Redesigning a minibinder against a DUF7716 protein

The target was a DUF7716 domain-containing protein from Gammaproteobacteria.

Target sequence: MRSEQTLKSILESLDDFPWDHELYVKDAELKDSHAVALVLQDDAEVDRDSDDEPAFASSRGYQYFMPIADLQNVKDNLQQQDGCLTLEKLINAIRFYRQNDGFQTISS

Starting binder sequence: MRYKYKLLVIGKKPHLELIESEDPDDNYKKYEKRIWRAFVAALKELINVYGIDLSKSPIIIDGIAIIDKDGNLTVEIEHEGNKITIKQ

Modelled complex:
Amino acid sequence: MRSEQTLKSILESLDDFPWDHELYVKDAELKDSHAVALVLQDDAEVDRDSDDEPAFASSRGYQYFMPIADLQNVKDNLQQQDGCLTLEKLINAIRFYRQNDGFQTISS
Amino acid sequence: MRYKYKLLVIGKKPHLELIESEDPDDNYKKYEKRIWRAFVAALKELINVYGIDLSKSPIIIDGIAIIDKDGNLTVEIEHEGNKITIKQ
Repeated sequence: MRSEQTLKSILESLDDFPWDHELYVKDAELKDSHAVALVLQDDAEVDRDSDDEPAFASSRGYQYFMPIADLQNVKDNLQQQDGCLTLEKLINAIRFYRQNDGFQTISS
Repeated sequence: MRYKYKLLVIGKKPHLELIESEDPDDNYKKYEKRIWRAFVAALKELINVYGIDLSKSPIIIDGIAIIDKDGNLTVEIEHEGNKITIKQ
């Protein structure tokens, strides 16, 4: 099952996506939250290109970014530290997580 | 190349933590999606075959990922003596 939506729409409804799906993006720096991103399940059933990537994603310029499970965990961690969750704060926490393999600490 | 993981499982959802790496060049980023996918498959199989009681969350499962010289991936997970191996 595949879903193409803006990054903003995906992140605002993040808990509605299955945890065993993956997020694909065209810009790994997430500069534009209105850019279209892709959620799909990369399982044994998908058609793949010669680089073992889902053909649907690679043929459209998407690159693998993160599992939905990890994105959901980043959101949950951020909410525990800061009850006022915003899209900007979530994107910053996601960038931190991806760069550092760990959760951002907000209350420094 | 050999990577040691712990899988922290809450509900059915794993979180992977890299514990030890025998890869001095940190090439794990190159393989991270393949490793994730293999551990997800292994976890689903472990639950299906052995009927692990997820109500005791969080559950910690030991995992190992091995990439050979040809790029073939093998993962193994173990929980309370029960093992699943996935080869790709």

All structures and binding changes here were computed by a model judging predicted interfaces, not measured.

Trial 1 made the binder substitutions K33W and R37Q, both in the first helix. Lys33 had formed salt bridges with the target's Asp42 and Glu53 and rested against its Tyr64, while Arg37 had paired with target Asp42 and Asp52. Introducing the two was predicted to lower binding sharply. The variant could not be placed reliably on the target. Removing positive charges from an acidic patch was a likely cause, though neither substitution was tested alone.

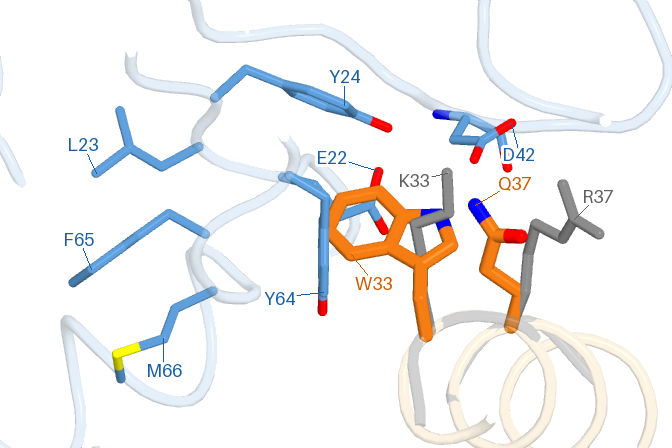
K33W and R37Q laid onto the earlier pose, with old side chains gray, new ones orange, and target residues including Asp42 and Tyr64 blue. In every panel, a dashed line is a polar contact in that particular model; some don't hold up in repeat predictions, and the text doesn't count them.

Trial 2 combined K13M and K33F. Lys13, on the binder's second strand, had lain against target Trp19 and Ala69 and hydrogen bonded to Gln72 and Asn73, while Lys33 had faced the acidic patch. When these were introduced into the current lead, still the starting design, predicted binding declined steeply. No dependable complex emerged. Again an aromatic ring had displaced the charge at position 33, but K13M may have shared the blame.

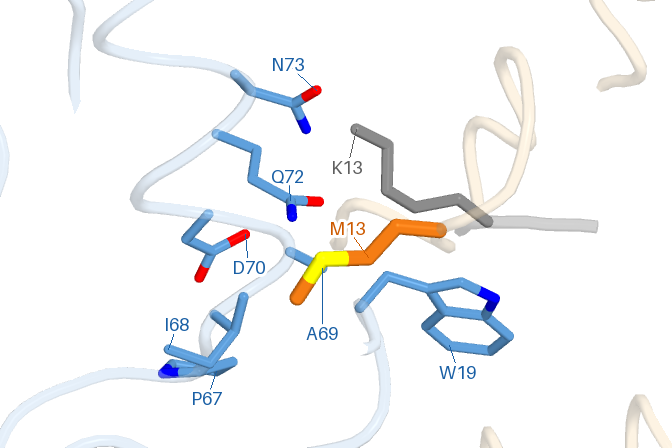
K13M laid onto the earlier pose, near target Trp19, Ala69, Gln72 and Asn73.

Trial 3 brought Y28K, K33W, W36L and K44R into the helix. Besides the salt bridges of Lys33, these involved a hydrogen bond from Tyr28 to target Asp101 and a salt bridge from Lys44 to target Asp20. Trp36 had nestled against the target's Trp19, Pro67 and Ala69 and hydrogen bonded to its Glu22. Following these substitutions, the binder was expected to bind far less tightly. Its position was uncertain, and too much had changed to single out a cause.

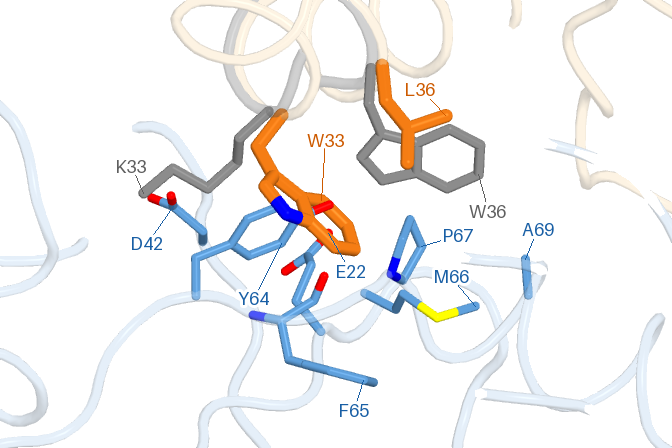
K33W and W36L laid onto the earlier pose, near target Asp42, Tyr64 and Pro67.

Trial 4 tried K13R, P14G, K33R and R37W. Binder Lys13 and Pro14 had both leaned on target Trp19, while Lys33 and Arg37 had engaged the acidic patch. The computed result for binding was a loss relative to the current lead. Arg33 kept the lysine's salt bridges and Arg13 reached target Asp76, but Gly14 only grazed Trp19. Trp37 lay along target Asp43 and Ala44 without any charge to offer. Those losses may have outweighed the new contacts.

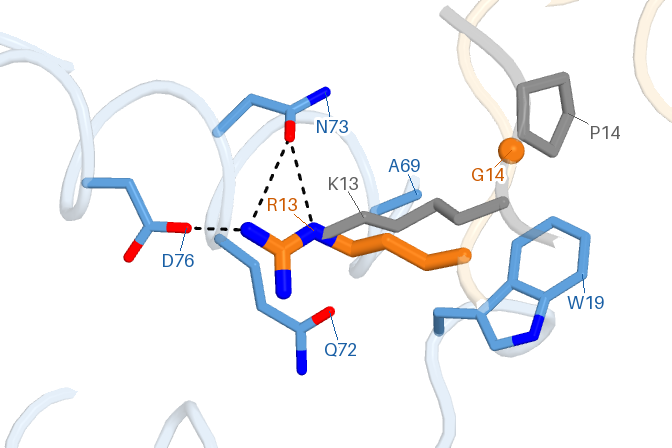
K13R and P14G beside target Trp19, Asn73 and Asp76.

Trial 5 made P14I alone, replacing the proline that sat against target Trp19. The predicted effect on binding was strongly negative. The model found no convincing arrangement for the pair. Isoleucine is hydrophobic too, so shape seemed the likelier problem: its branched side chain may not have fitted where the compact proline ring had.

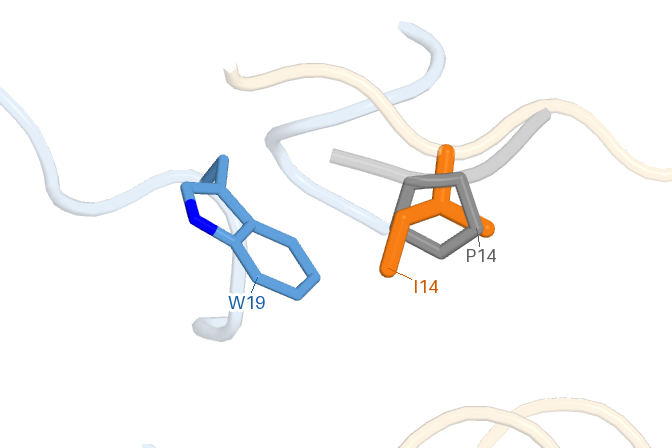
P14I laid onto the earlier pose, beside target Trp19.

Trial 6 tested W36F, at the helix residue that met the target's Trp19, Pro67, Ala69 and Glu22. The mutant was expected to bind far less avidly than the current lead. It could not be docked with confidence. An aromatic ring alone was apparently not enough, perhaps because phenylalanine covers less of this nonpolar surface than tryptophan's fused rings do.

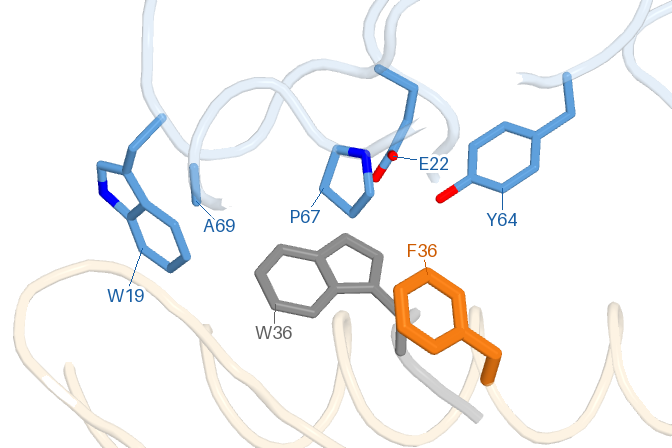
W36F among target Trp19, Glu22, Pro67 and Ala69.

Trial 7 made K13L, changing the lysine that touched target Trp19 and Ala69 and hydrogen bonded to Gln72 and Asn73. Introducing it was predicted to lower binding. The resulting placement was too uncertain to read contacts from. Leucine cannot make those side-chain hydrogen bonds and presumably offered too little in exchange.

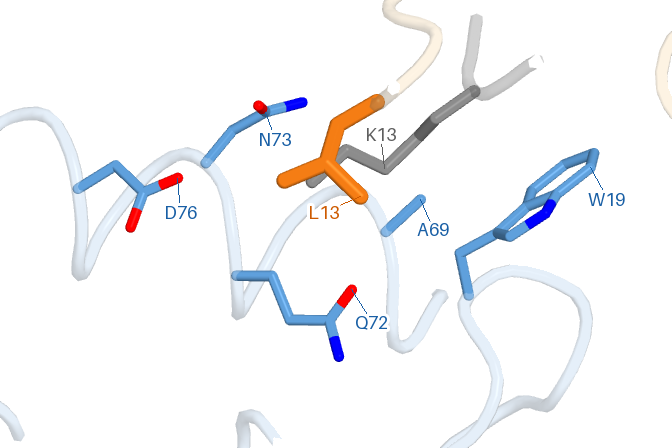
K13L near target Trp19, Gln72 and Asn73.

Trial 8 paired K12H with P14A. Lys12, in a binder loop, had only brushed target Trp19, whereas Pro14 had rested on it. When the pair was introduced into the current lead, modelled binding declined. Ala14 kept the Trp19 contact, and His12 added a backbone hydrogen bond there. Between them, however, Lys13 traded its contacts with target Ala69, Gln72 and Asn73 for a salt bridge to Asp76. This local rearrangement may have been costly.

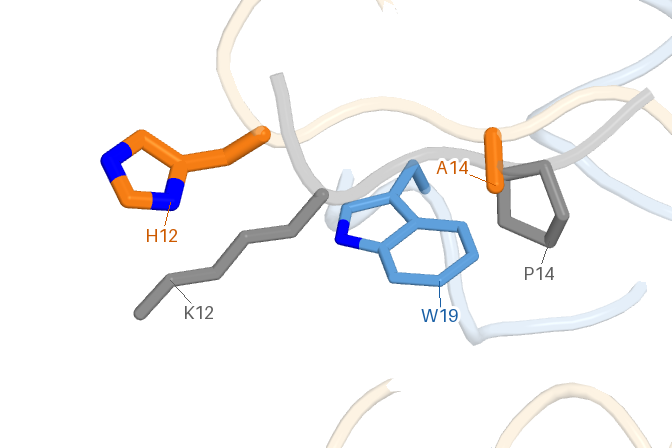
K12H and P14A beside target Trp19.

Trial 9 combined H15L and A41K. His15, on the second strand, had skimmed the target's Asp70, Asn73 and Tyr97, while Ala41 in the helix had made no lasting contact. Following these substitutions, the binder was predicted to bind more tightly, and it became the current lead. Leu15 settled against target Phe103, a natural hydrophobic partner, while Lys41 found none. Binder Arg37 gained a salt bridge to target Glu22 and Lys13 one to Asp76, although Lys33 lost its bridge to Asp42. The new packing may have helped, as may extra positive charge near an acidic target.

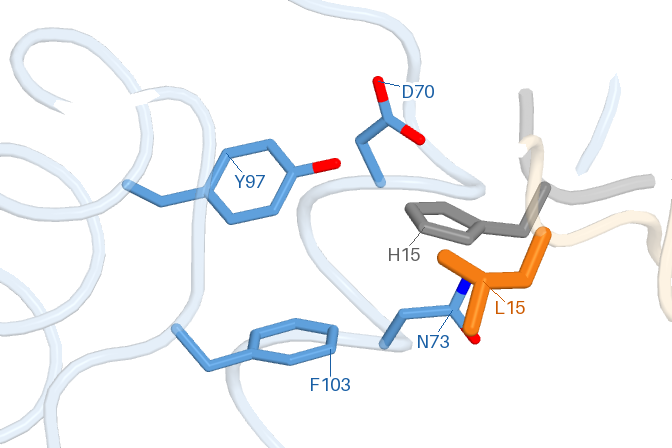
H15L among target Asp70, Asn73, Tyr97 and Phe103.

Trial 10 made I10L in the first strand, where Ile10 had no regular contact with the target. The computed result for binding was rough parity with the current lead, which was retained. Leu10 also stayed out of the interface. Binder Lys12 gained a backbone hydrogen bond to target Trp19 while Lys13 lost its bond to Asn73, apparently with little net consequence.

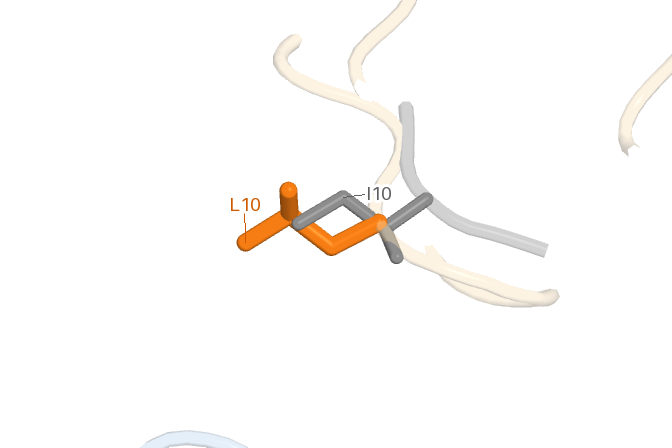
I10L, with no target residue near enough to draw.

Trial 11 tested K12W, at the loop lysine that lightly touched target Trp19. The predicted effect on binding was negative. Trp12 made no more of that contact than lysine had, so the large ring seemed to bring no useful stacking. Binder Lys13 lost its hydrogen bond to target Asn73, but that had been harmless in trial 10, leaving the decline poorly explained.

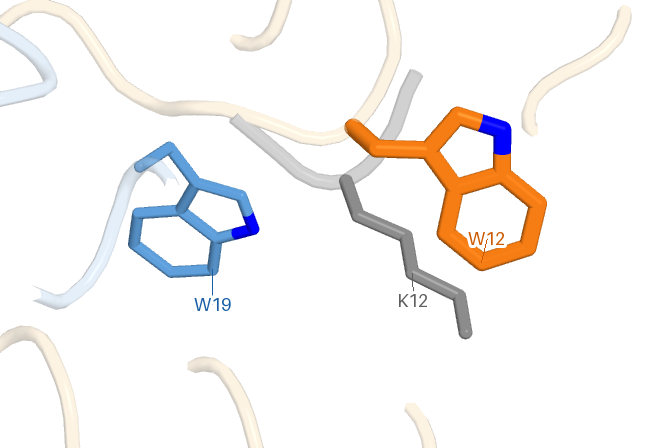
K12W beside target Trp19.

Trial 12 made Y28D, at a helix tyrosine that by now only grazed target Asp101. The mutant was expected to bind about as well as the current lead, and it was not adopted. Asp28 made no persistent contact, and neighboring Lys29 lost a hydrogen bond to the backbone of target Arg98. Position 28 was probably peripheral enough to tolerate even a negative charge.

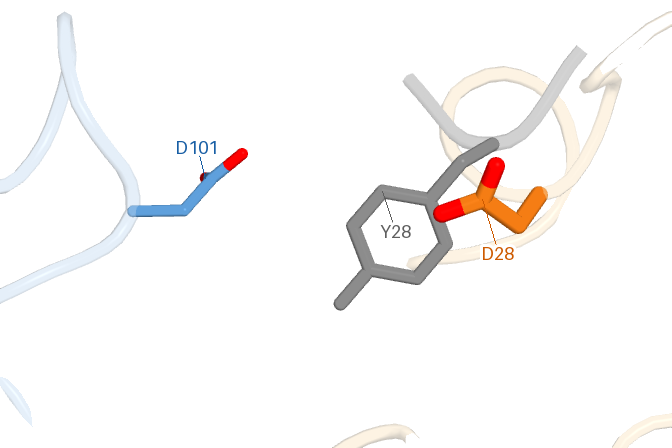
Y28D near target Asp101.

Trial 13 joined W36Y with K44R. Trp36 had covered the target's Trp19, Pro67 and Ala69, and Lys44 had paired with its Asp20. Introducing both was predicted to lower binding. Arg44 preserved the salt bridge, but Tyr36 retained only Pro67. Together with W36F, this suggested that the smaller ring was the trouble, though K44R was not tested alone.

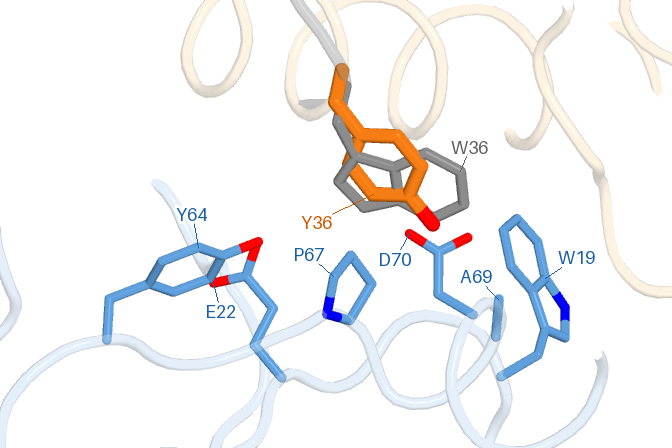
W36Y near target Trp19, Pro67 and Ala69.

Trial 14 combined K12L and R37M. Lys12 had sat at the fringe of target Trp19, while Arg37 in this lead formed salt bridges with target Glu22, Asp42 and Glu53 and a hydrogen bond with Tyr24. When these were introduced, computed binding declined. Leu12 remained marginal, and Met37 merely rested against Asp42. Methionine has much of arginine's reach but no charge, which probably mattered among so many carboxylates.

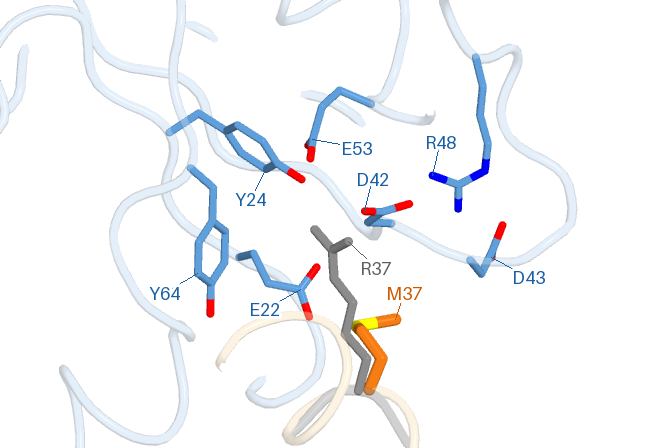
R37M among target Glu22, Tyr24, Asp42 and Glu53.

Trial 15 made K12A, K13Q, P14R and K29E. The first three positions had bordered target Trp19, with Lys13 also reaching Asn73 and Asp76. Lys29 had held the target's Asp101 and the backbone of its Arg98. Following these substitutions, the binder was predicted to bind far less tightly. It shifted to a different pose, with Arg14 pairing with target Asp101 and making backbone hydrogen bonds to Gly102, Phe103 and Gln104. Glu29 had no stable partner. Charge reversal at 29 and bulk at 14 could each have disfavored the original arrangement.

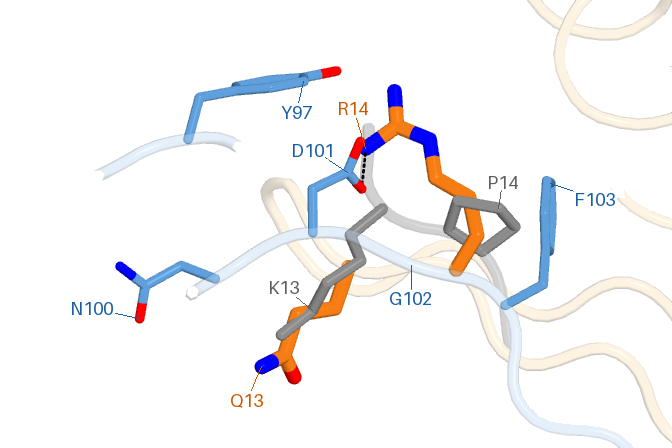
P14R and K13Q, with the old binder laid onto the new pose, near target Asp101, Gly102 and Phe103.

Trial 16 tested P58E, at a loop proline with no sustained target contact. The computed result for binding was a gain over the current lead, and the substitution was carried forward. Glu58 did not engage the target either. Elsewhere, binder Leu43 and the backbone of Lys12 met target Trp19, and Lys44 gained a salt bridge to Asp43, while Leu15 left Phe103 and Lys13 left Ala69. Any benefit appeared indirect, and the contacts did not reveal how it arose.

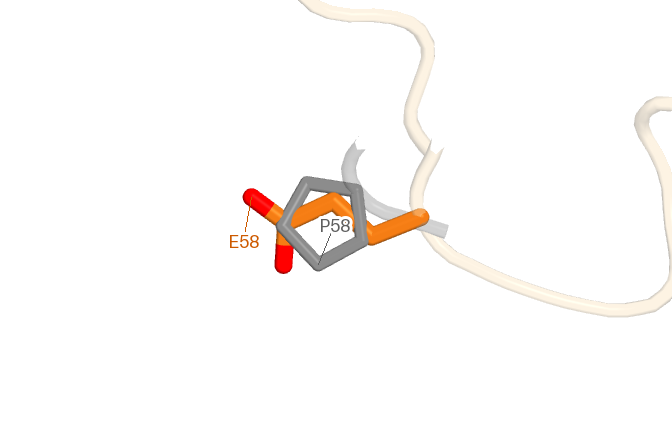
P58E, with no target residue near enough to draw.

Trial 17 paired K12G with R37H. The backbone of Lys12 had hydrogen bonded to target Trp19, and Arg37 had bridged target Glu22, Asp42 and Glu53. The predicted effect on binding was negative. Gly12 lost its bond, and His37 hydrogen bonded to Glu22 and touched Asp42 but formed no salt bridges. Shorter and mostly neutral, histidine was probably a poor stand-in for arginine, though glycine may also have loosened the loop.

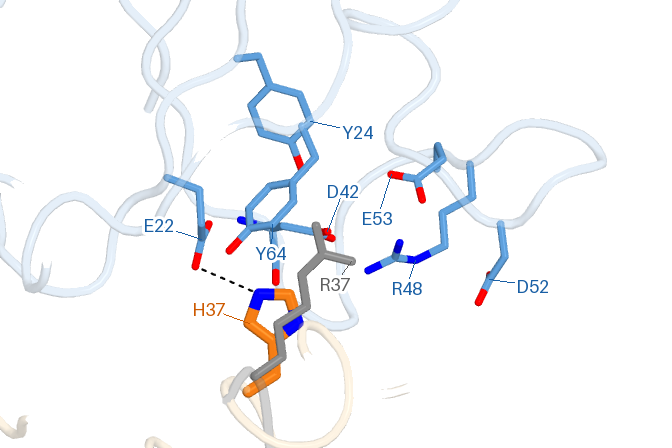
R37H among target Glu22, Asp42 and Glu53.

Trial 18 brought in L8I, K13F, P14A and Y28R. Leu8 and Tyr28 had lacked lasting target contacts. Lys13 had lain along target Trp19, Gln72 and Asn73 and paired with Asp76, while Pro14 had touched Trp19 and made a backbone hydrogen bond to Asn73. The mutant was expected to bind more avidly, and it became the current lead. Phe13 rested on Gln72, Ala14 kept the proline's contacts, Arg28 brushed target Asp101, and Ile8 stayed clear. Binder Lys29 also regained its bond to target Arg98. A flat ring may have suited position 13 better than leucine had, but no single substitution could be credited.

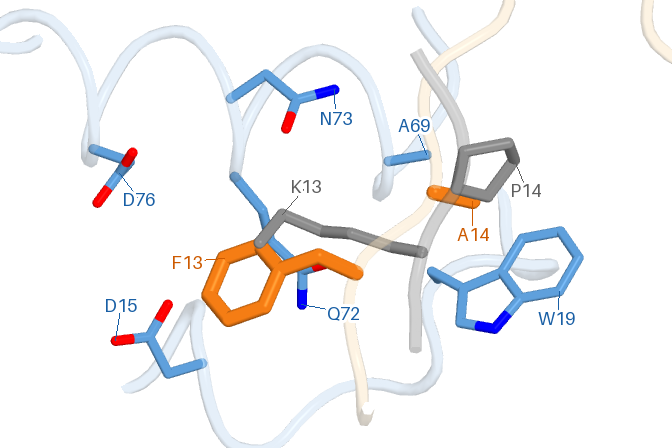
K13F and P14A near target Trp19, Gln72 and Asn73.

Trial 19 combined A14S and R28G. Ala14 had contacted target Trp19 and Asn73, and Arg28 had just reached target Asp101. Introducing the pair was predicted to lower binding sharply. No trustworthy complex was found. A polar hydroxyl may have sat badly against Trp19, or glycine may have destabilized the helix.

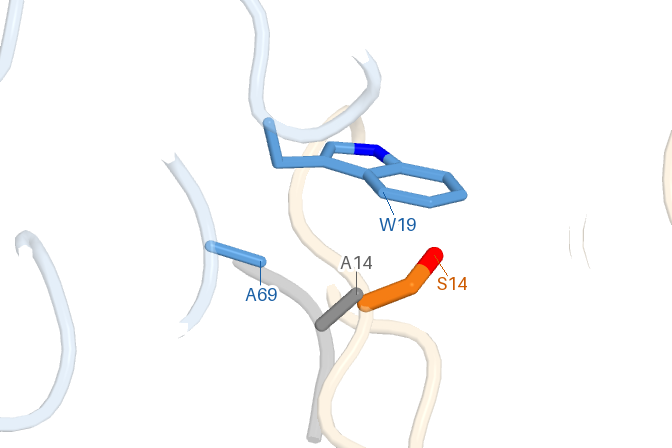
A14S laid onto the earlier pose, beside target Trp19 and Ala69.

The best design overall came from trial 18. It carried L8I, K13F, P14A, H15L, Y28R, A41K and P58E, had a confidently modelled interface, and was predicted to bind far better than the start.

Final binder sequence: MRYKYKLIVIGKFALLELIESEDPDDNRKKYEKRIWRAFVKALKELINVYGIDLSKSEIIIDGIAIIDKDGNLTVEIEHEGNKITIKQ

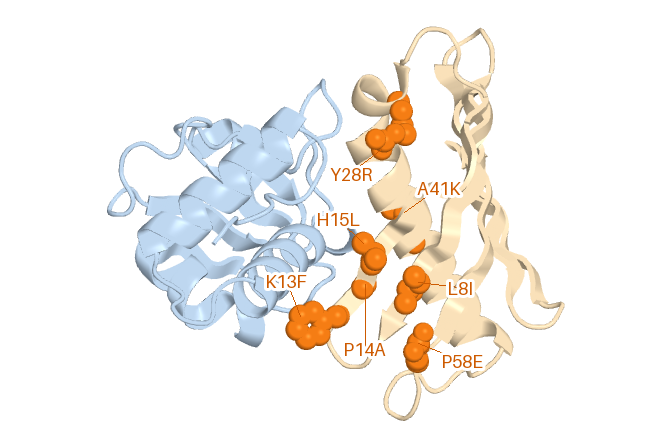
The final complex, with the target pale blue, the binder pale orange, and side chains that differ from the start as orange spheres.

Against this target, the predictions favored a helix presenting a large aromatic side chain among positive charges. Binder Trp36 covered the target's Trp19, Pro67 and Ala69, with Leu43 also against Trp19. Arg37 served the target's acidic cluster of Glu22, Asp42 and Glu53, supported by Lys33. Binder Lys29 paired with target Asp101, and Lys44 with Asp20 and Asp43. On the second strand, the favored choice at position 14 was compact and nonpolar, proline or alanine, while position 13 accommodated lysine or, alongside other substitutions, phenylalanine.

The predictions argued most directly against shrinking Trp36, or placing isoleucine at 14, leucine at 13 or tryptophan at 12. Every variant that removed the positive charge at 29, 33 or 37 also fared worse, although always in combination with other substitutions, so keeping those charges was the safer choice.